# An antibody interface with an archaeal DNA repair methyltransferase

## The starting design

The starting design is an antibody Fv set against an archaeal methylated-DNA--protein-cysteine methyltransferase. All structures and effects on binding described here come from computational prediction, and none has been measured in the laboratory.

Target sequence: MGKLKYSTLKEITYTLLQLVPIGKVTTYKLLSEIVGKSPRLIGKVLAENKEIIVIPCHRVIKHSGDIGGYSLGIEFKKKLLEIEGLKICKIGNKLVVSKKNIVNLKEILELR

Starting design: VH: DVQLKQSGPGLVQPSQSLSITCTVSGFSLTKYDVHWVRQSPGKGLEWLGVIIHYGLTLYNAAFISRLTISKDNSKSQVFFKMNSLQANDTGIYYCGRAEHTPKIDYWGQGTSVTVSS VL: DIQMTQTTSSLSASLGDRVTISCRASQDIEFGINWYQQKPDGTVKLLIYYADDLASGVPSRFSGSGSGTDYSLTISNLEQEDIATYFCQQGYNLPATFGGGTKLEIK

The predicted pose of the binder on its target:
């Protein structure tokens, strides 16, 4: 794969997000692996999402199950995920969802 | 030439309302969010709320009962109204532009607000 | 809410010096930190965003670093125009929260 323009990276990442159905989530780690860029860069791309809600960046969580931050606030992210059918538990100062809700985007995209 | 120009200074009597108009130029309110931040001697910089380019408003919980933010996209104006002001609401009130996160890349000049006794 | 702490409230330095201003978050904010400069006249400008990205038009003598809960703003080769108060701000979660500020004075 050649060198990607940053705008192309954003477009690819946002397209991948649209494959994550309501009631499911993906992770920074999975997106990082598919796109071939660091989780930090994926986090930056998601933070720059101008089409909040339409492009479902709220469905991206940490590999641990921690829902992480959100541009409209973590309580808003929690409410969006709960409306979509996810159960979120508070563990210490973190909000966590079961890893069983993680969509394997590699499997969805798996051509074999 | 991105600019946010705020209405002039406010002298407000206790329990009265504060209104500030933030008039923007060089960008569209349909593409950018506008945040409100104040600076006071007792609490420093405090985020008050935001109106998202789609029109959704989000408020700091401490202010939600008395703060209303609205806008008129065609006039390039954002309106800030806060009710029931007290002495500790004295400070400088800023509007600021953000593209997505609360990364405020351009700030208004500030509106000095004094709540007199 | 996420608390942002700048333990140094004022700092005195000479022209040409390198200074570092620290900011600590009460939890991991994952590089979601911005730095602002407030001039004495009240003018506020964005300097650094996303921990280490330089804002448009900001001189390269400004830089940011850090991760997790600990972040810093470094100003190299201090100039007279750098007399200001510097604030960190987390943009990781709403409400956005600010550090208490560090006032920089030139000796």
């Amino acid at each position: 794969m050649g060198k990607l323009k940053y705008s192309t990276l954003k477009e690819i990442t946002y397209t991948l997000l649209q494959l994550v159905p309501i009631g499911k989530v993906t992770t920074y780690k999975l997106l990082s692996e598919i796109v071939g860029k660091s989780p930090r860069l994926i986090g930056k791309v998601l933070a720059e999402n101008k089409e909040i809600i339409v492009i479902p960046c709220h469905r991206v969580i940490k590999h641990s199950g921690d829902i992480g931050g959100y541009s409209l606030g973590i309580e808003f992210k929690k409410k969006l995920l709960e409306i979509e059918g996810l159960k979120i538990c508070k563990i210490g100062n973190k909000l966590v969802v079961s890893k069983k809700n993680i969509v394997n985007l590699k499997e969805i995209l798996e051509l074999r | 030439d991105v600019q946010l120009k705020q209405s002039g200074p406010g002298l407000v009597q206790p329990s009265q309302s504060l209104s500030i108009t933030c008039t923007v130029s060089g960008f569209s309110l349909t593409k950018y969010d506008v945040h409100w931040v104040r600076q006071s001697p007792g609490k420093g910089l405090e985020w008050l709320g935001v109106i998202i380019h789609y029109g959704l408003t989000l408020y700091n919980a401490a202010f939600i009962s008395r703060l209303t933010i609205s806008k008129d996209n065609s006039k390039s104006q954002v309106f800030f109204k806060m009710n029931s002001l007290q002495a500790n609401d004295t400070g400088i009130y800023y509007c600021g532009r953000a593209e997505h996160t609360p990364k405020i890349d351009y700030w208004g000049q500030g509106t000095s607000v004094t709540v007199s006794s | 809410d996420i608390q942002m702490t700048q333990t140094t409230s004022s700092l005195s330095a000479s022209l040409g010096d390198r200074v570092t201003i620290s900011c600590r978050a009460s939890q991991d904010i994952e590089f979601g930190i911005n730095w602002y400069q407030q001039k004495p006249d009240g003018t506020v400008k964005l300097l650094i965003y996303y921990a280490d990205d330089l804002a448009s038009g900001v001189p390269s003598r400004f830089s940011g670093s850090g991760s997790g809960t600990d972040y810093s703003l470094t100003i190299s080769n201090l100039e007279q125009e750098d007399i200001a108060t510097y604030f960190c701000q987390q943009g990781y979660n709403l409400p956005a929260t600010f550090g208490g500020g560090t006032k920089l004075e030139i000796k």

Numbering is sequential along each chain. Heavy- and light-chain residues carry the prefixes H: and L:, and unprefixed residues belong to the target.

The light chain meets a target helix at R40 and K44, using the aromatic residues L:F31 and L:Y50 and the acids L:D52 and L:D53. CDR-H3 covers A47, E48 and K50, with CDR-H2 alongside at K50 and E51. CDR-H2 and CDR-L3 share the stretch from G69 to F76, converging on L72, while L:E30 forms a salt bridge with K62.

## CDR-L2 and the heavy-chain loops

Once L:Y50S is introduced in trial 1, the predicted interaction weakens sharply. The tyrosine lies against R40 and K44 and hydrogen-bonds to their backbone, whereas the serine variant cannot be placed reliably on the target. Serine retains a hydroxyl but probably lacks the reach and surface to do the same work.

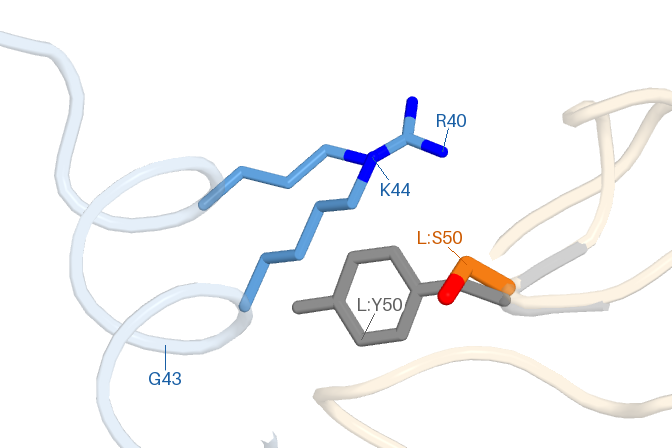
L:Y50S, laid onto the earlier pose near R40, G43 and K44, with the old side chain gray, the new one orange and target residues blue. The close-ups each come from a single predicted structure, whose polar contacts are dashed; some don't hold up in repeat predictions, and the text doesn't count them.

Trial 2 pairs H:L58R with L:Y50T, and predicted affinity falls far below that of the starting design. No dependable complex emerges. Arginine puts a charge where leucine touches the nonpolar L72, and threonine again removes the ring from the helix. Either could be responsible.

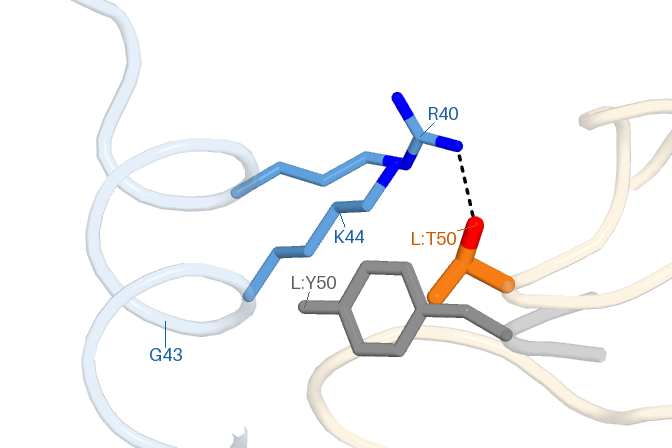
L:Y50T near R40, G43 and K44.

With H:H53N and L:G32N in place in trial 3, the target is predicted to be engaged better, and this becomes the best design so far. Neither asparagine makes a lasting target contact. The hydrogen bond from H:H53 to the K50 backbone disappears, and H:H100 gains one to that backbone. The benefit may be indirect, through loop shape, and cannot be assigned to either mutation.

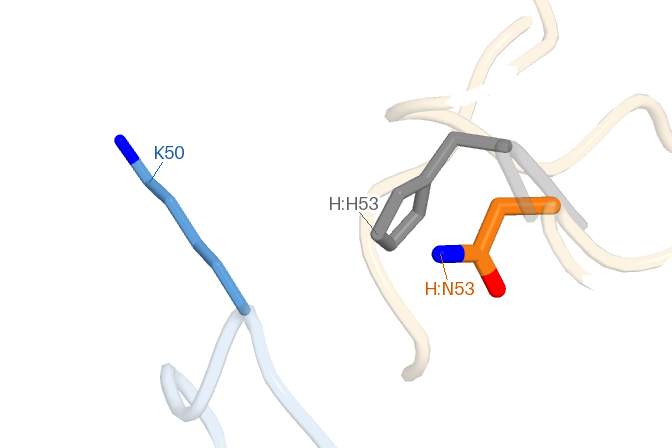
H:H53N near K50.

With H:Y54V in trial 4, modelled binding weakens. In the best design so far, this tyrosine rests against the target's I52 and hydrogen-bonds to its backbone. Valine maintains no contact, presumably because it is too short and has no polar group. The tyrosine stays.

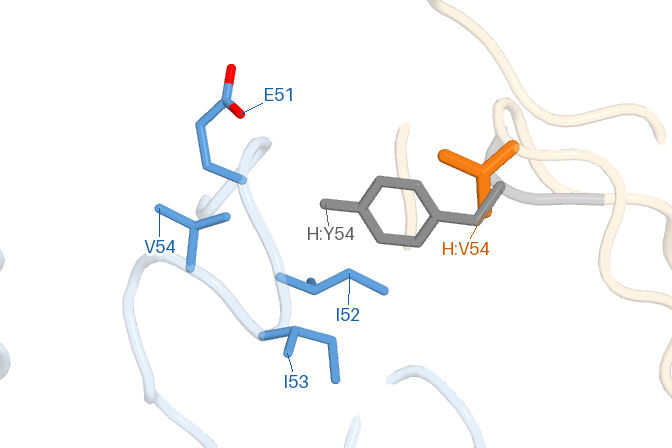
H:Y54V near the target's E51, I52, I53 and V54.

There is reason to expect that H:T101V, in trial 5, makes binding neither stronger nor weaker. Threonine touches A47 and S71, while the similarly shaped valine keeps only A47. The hydroxyl and the S71 contact thus appear to matter little, and the mutation is not adopted.

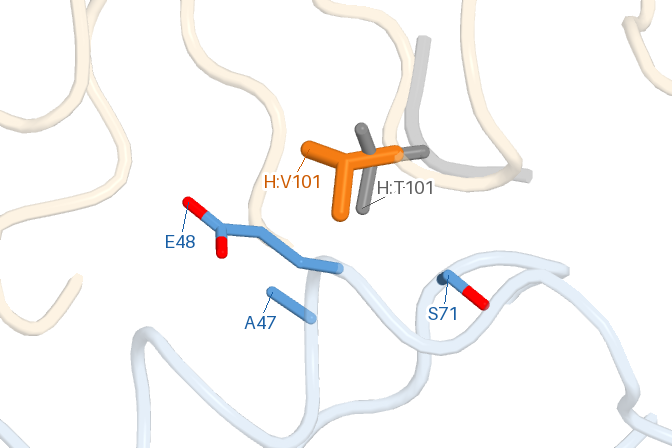
H:T101V near A47, E48 and S71.

Once H:L58Y and L:A51V are introduced in trial 6, the computed interaction weakens greatly. The original leucine contacts L72 and the alanine just grazes R40, but the variant has no trustworthy placement. A hydroxyl near a nonpolar patch could be costly, as could extra bulk beside L:Y50, and the trial does not separate the two.

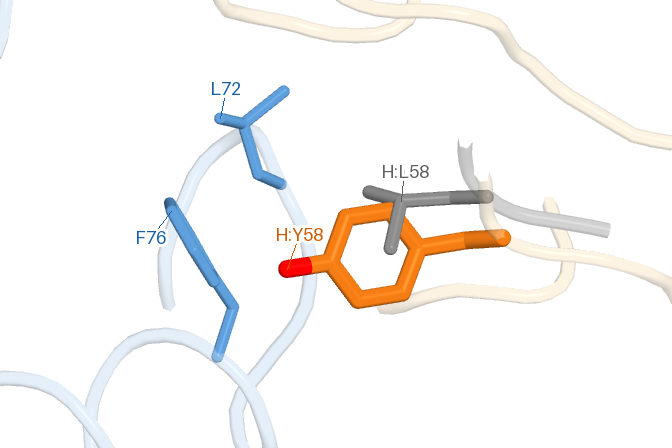
H:L58Y near L72 and F76.

## Contacts spread across both chains

Trial 7 combines L:E30D, L:Y50E, L:Y92H and L:L94G, and predicted affinity declines steeply from the best design so far. The mutations shorten the acid paired with K62, remove the ring on the helix, alter the tyrosine against G69 and I74, and delete the side chain covering L72 and G73. The resulting pose is too uncertain to interpret, but an extra acid near R40 and K44 evidently does not rescue this combination.

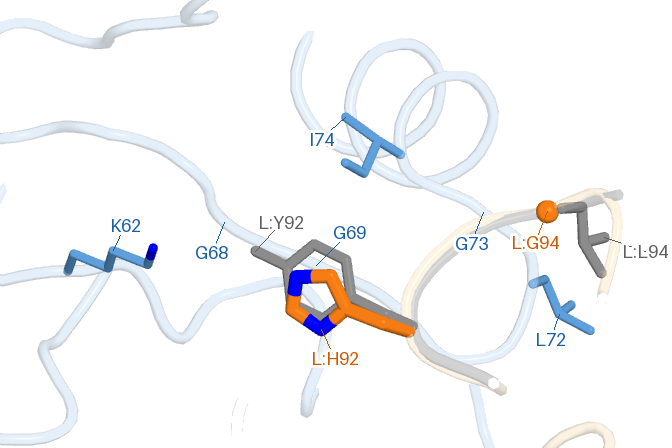
L:Y92H and L:L94G, laid onto the earlier pose near K62, G68, G69, L72, G73 and I74.

With H:D33N, H:I52S, H:Y54L and L:D53E in place in trial 8, the target is expected to be engaged far worse, and no reliable pose is found. H:D33 has no steady contact to lose. The other mutations reduce the nonpolar cover on L72, remove the hydroxyl facing the target's I52 backbone, and lengthen the acid paired with K44. Their individual costs are unknown.

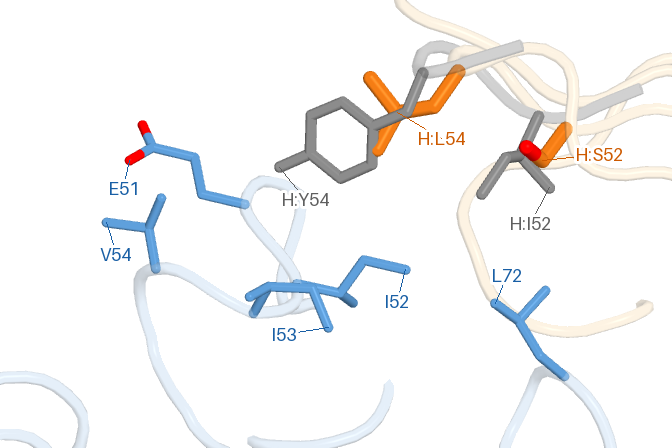
H:Y54L and H:I52S near the target's E51, I52, I53, V54 and L72.

With H:N53H, H:I104M, L:E30I and L:N32G in trial 9, predicted binding weakens markedly and the placement becomes uncertain. This set undoes trial 3 and changes H:I104, which has no persistent target contact. It also replaces the salt-bridge partner of K62 with a hydrocarbon side chain, a plausible but unisolated cause of the loss.

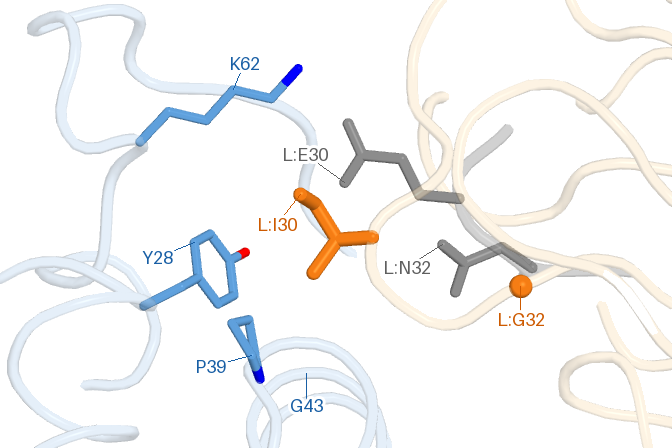
L:E30I and L:N32G near Y28, P39, G43 and K62.

## CDR-L3 and the surface around A47

There is reason to expect that L:L94Y, in trial 10, makes binding weaker. Both leucine and tyrosine lie against L72 and G73, so the contacts alone do not explain the difference. The smaller aliphatic side chain may simply fit better, and it is retained.

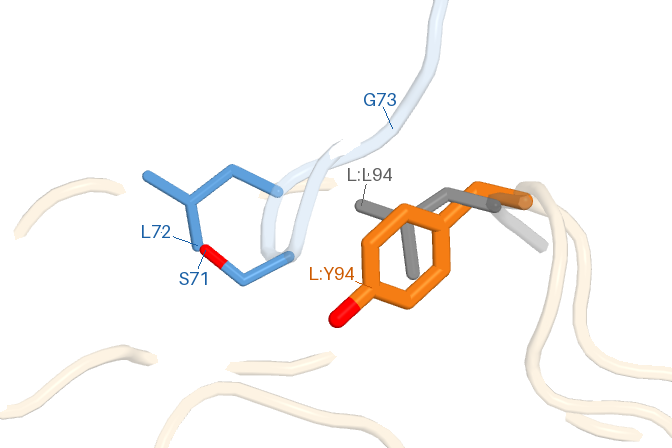
L:L94Y near S71, L72 and G73.

Once L:G91F is introduced in trial 11, the predicted interaction strengthens, and the mutation is carried forward. Glycine makes no steady contact, and phenylalanine only brushes A47 and Y70. Such light contact hardly accounts for the gain, although the ring may fill empty space or steady CDR-L3.

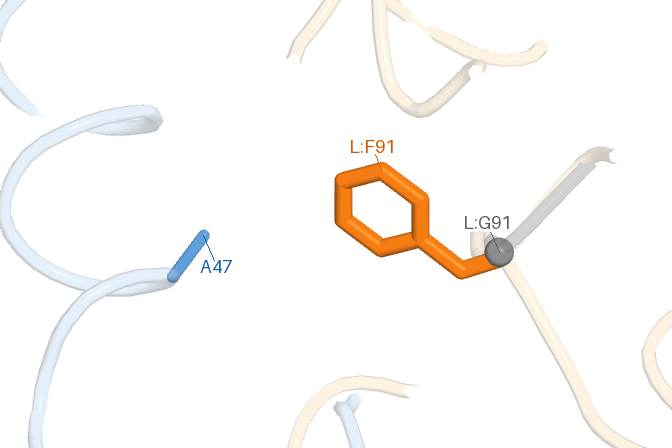
L:G91F near A47.

Trial 12 tests L:Y50H, and computed affinity drops far below that of the best design so far. Tyrosine now covers G43, K44 and A47 and hydrogen-bonds to the backbone of R40 and K44. Histidine still touches K44 and bonds to R40 through its own backbone, but loses the rest. Taken with the serine result, this suggests that the site needs both the broad ring and the far-reaching hydroxyl of tyrosine.

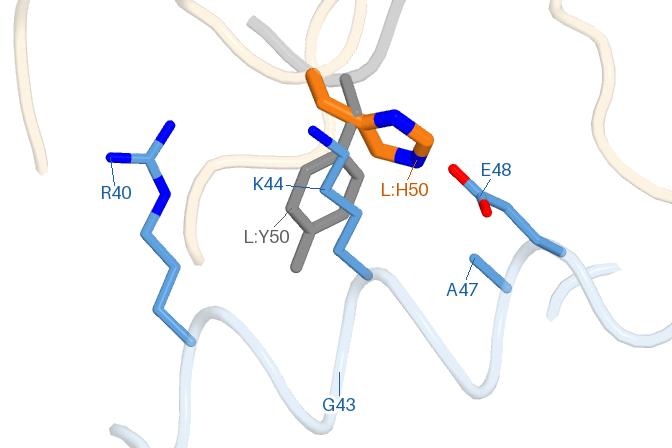
L:Y50H near R40, G43, K44, A47 and E48.

With H:Y54L and L:F31E in place in trial 13, the target is predicted to be engaged much worse. Leucine only skims the target's I52 and I53, without the tyrosine's hydrogen bond. Glutamate scarcely reaches R40, against which phenylalanine had rested, and forms no salt bridge. L:Y50 also loses its bond to the R40 backbone, and L:D53 loses its packing against K44, though it escapes the like charge of E48. The disturbance thus appears to spread beyond the mutated sites.

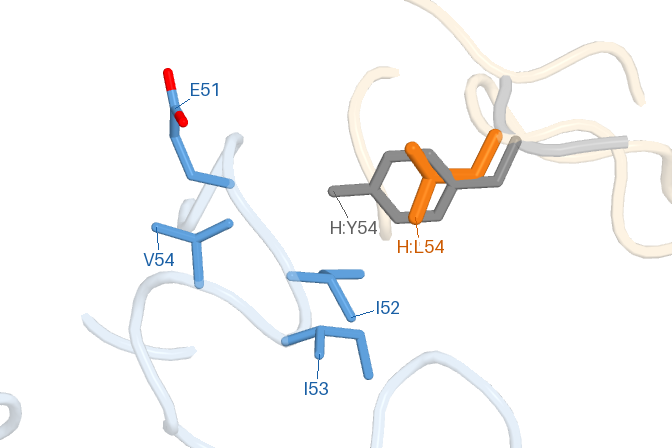
H:Y54L near the target's E51, I52, I53 and V54.

With H:T101P and L:N32G in trial 14, modelled binding holds steady, and neither mutation is kept. Proline preserves the A47 contact and trades S71 for E48, while L:32 has no stable contact as either residue. Unless the effects cancel, H:101 is permissive and the asparagine at L:32 is dispensable in this background.

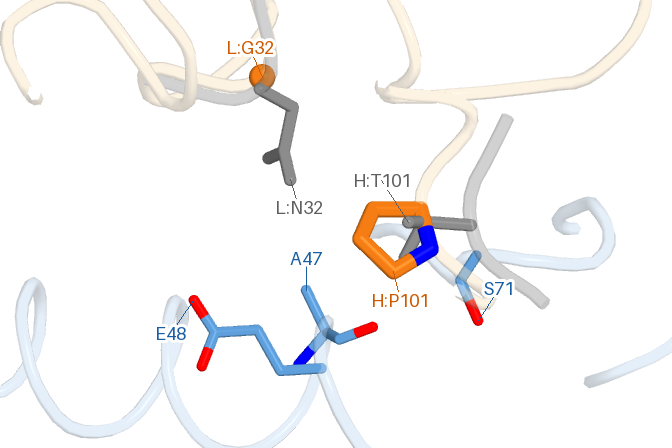
H:T101P and L:N32G near A47, E48 and S71.

## The L72 patch and its surroundings

There is reason to expect that H:L58A, H:P102E, L:E30K and L:F31L together, in trial 15, make binding far weaker. The variant yields no credible pose. Alanine offers L72 less surface, glutamate replaces a proline that grazes S71, lysine sets a like charge opposite K62, and leucine removes the ring from R40. Any of these might contribute.

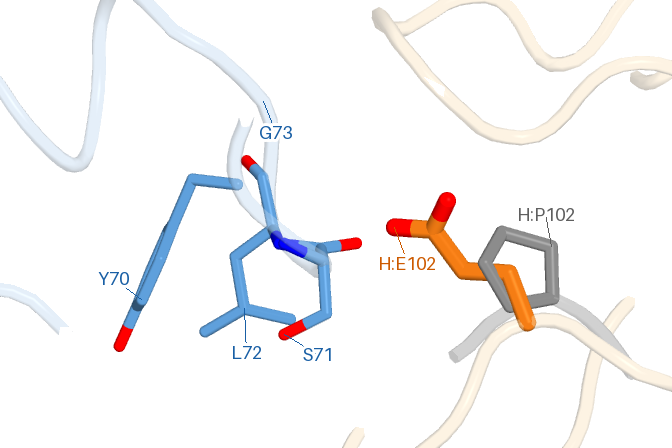
H:P102E, laid onto the earlier pose near Y70, S71, L72 and G73.

Once H:L58F is introduced in trial 16, the computed interaction strengthens, giving a new best design so far. Leucine reaches only L72, whereas phenylalanine spans L72 and F76, and H:L56 gives up its own contact with F76. A large, wholly nonpolar ring seems to suit this patch. That reading fits the losses with arginine, tyrosine and alanine, although each came with other mutations.

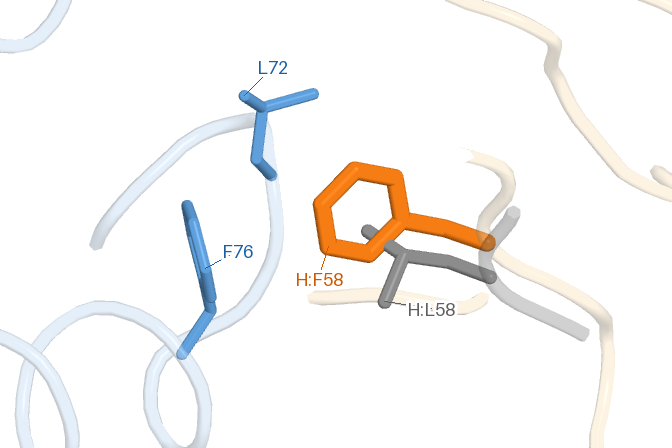
H:L58F near L72 and F76.

Trial 17 combines H:D33Y, H:T101G, L:I33V and L:N93D, and predicted affinity improves on the best design so far, so all are retained. The new tyrosine lightly touches the target's I52 and L72, where aspartate had no steady contact. Glycine gives up A47 and only grazes S71, and L:33 remains without a lasting contact. L:D93, like the asparagine before it, lies against I74 and hydrogen-bonds to its backbone. Added cover on L72 may help, but the gain belongs to the set.

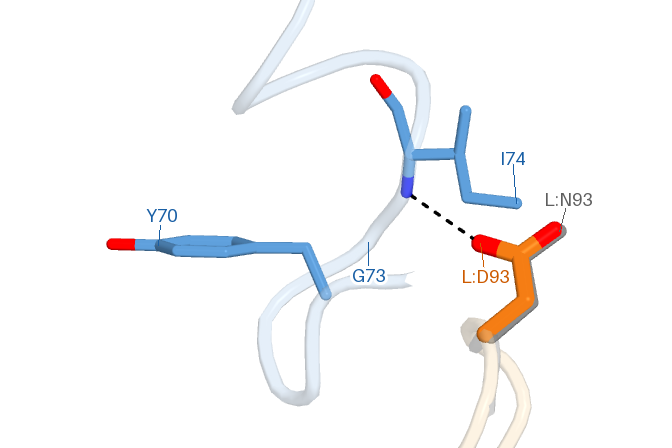
L:N93D near Y70, G73 and I74.

With H:Y54H, H:E99R, L:Y50N and L:F91L in place in trial 18, the target is expected to be engaged far worse, and the variant cannot be positioned with confidence. Both replaced tyrosines had bonded to target backbone, arginine turns the K50 salt bridge into a likely repulsion, and leucine removes the ring near A47, Y70 and S71. Earlier single mutations make the tyrosines likely contributors, without excluding the others.

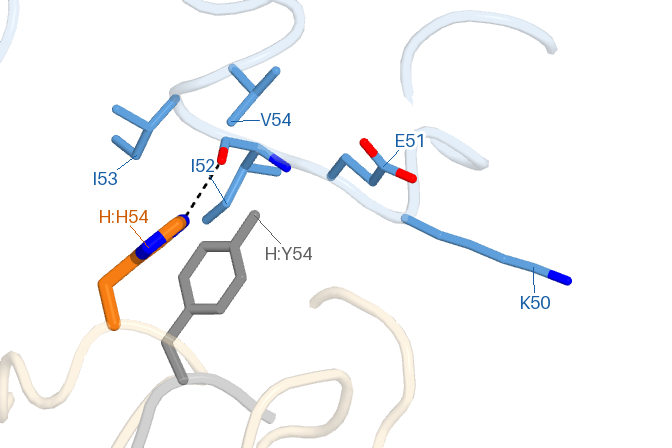
H:Y54H near the target's K50, E51, I52, I53 and V54.

## The resulting complex

The best design overall is that of trial 17, which has a confidently modelled interface and is predicted to bind far better than the start. It carries H:D33Y, H:H53N, H:L58F, H:T101G, L:G32N, L:I33V, L:G91F and L:N93D.

Final design: VH: DVQLKQSGPGLVQPSQSLSITCTVSGFSLTKYYVHWVRQSPGKGLEWLGVIINYGLTFYNAAFISRLTISKDNSKSQVFFKMNSLQANDTGIYYCGRAEHGPKIDYWGQGTSVTVSS VL: DIQMTQTTSSLSASLGDRVTISCRASQDIEFNVNWYQQKPDGTVKLLIYYADDLASGVPSRFSGSGSGTDYSLTISNLEQEDIATYFCQQFYDLPATFGGGTKLEIK

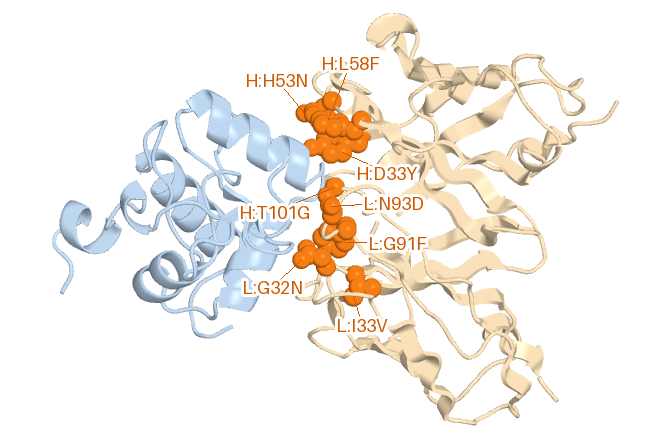
The whole final complex, with the target pale blue, the binder pale orange and side chains that differ from the start shown as orange spheres.

## What the target asks of a binder

The predictions favor tyrosines that cover target surface while hydrogen-bonding to its backbone. The clearest case is L:Y50 on the R40–K44 helix, followed by H:Y54 at the target's I52. L:Y92 plays a similar role at G69, though it was never changed alone. H:H100 and L:D93 add backbone bonds at A47 and I74.

Around L72 the predictions favor nonpolar side chains: phenylalanine at H:58, reaching F76, and leucine rather than tyrosine at L:94, with H:I52 alongside. Phenylalanine is also preferred to glycine at L:91, while H:101 appears to tolerate several small residues.

The favored design meets the target's basic residues with acids, pairing L:D52 with R40, L:D53 with K44, H:E99 with K50 and L:E30 with K62, although no trial isolates these salt bridges. On the predicted evidence, a designer should avoid shrinking the backbone-binding tyrosines, and should be wary of placing positive charge opposite the lysines, thinning the cover on L72, or trading the rings at L:31 and L:50 for acids merely because the helix is basic.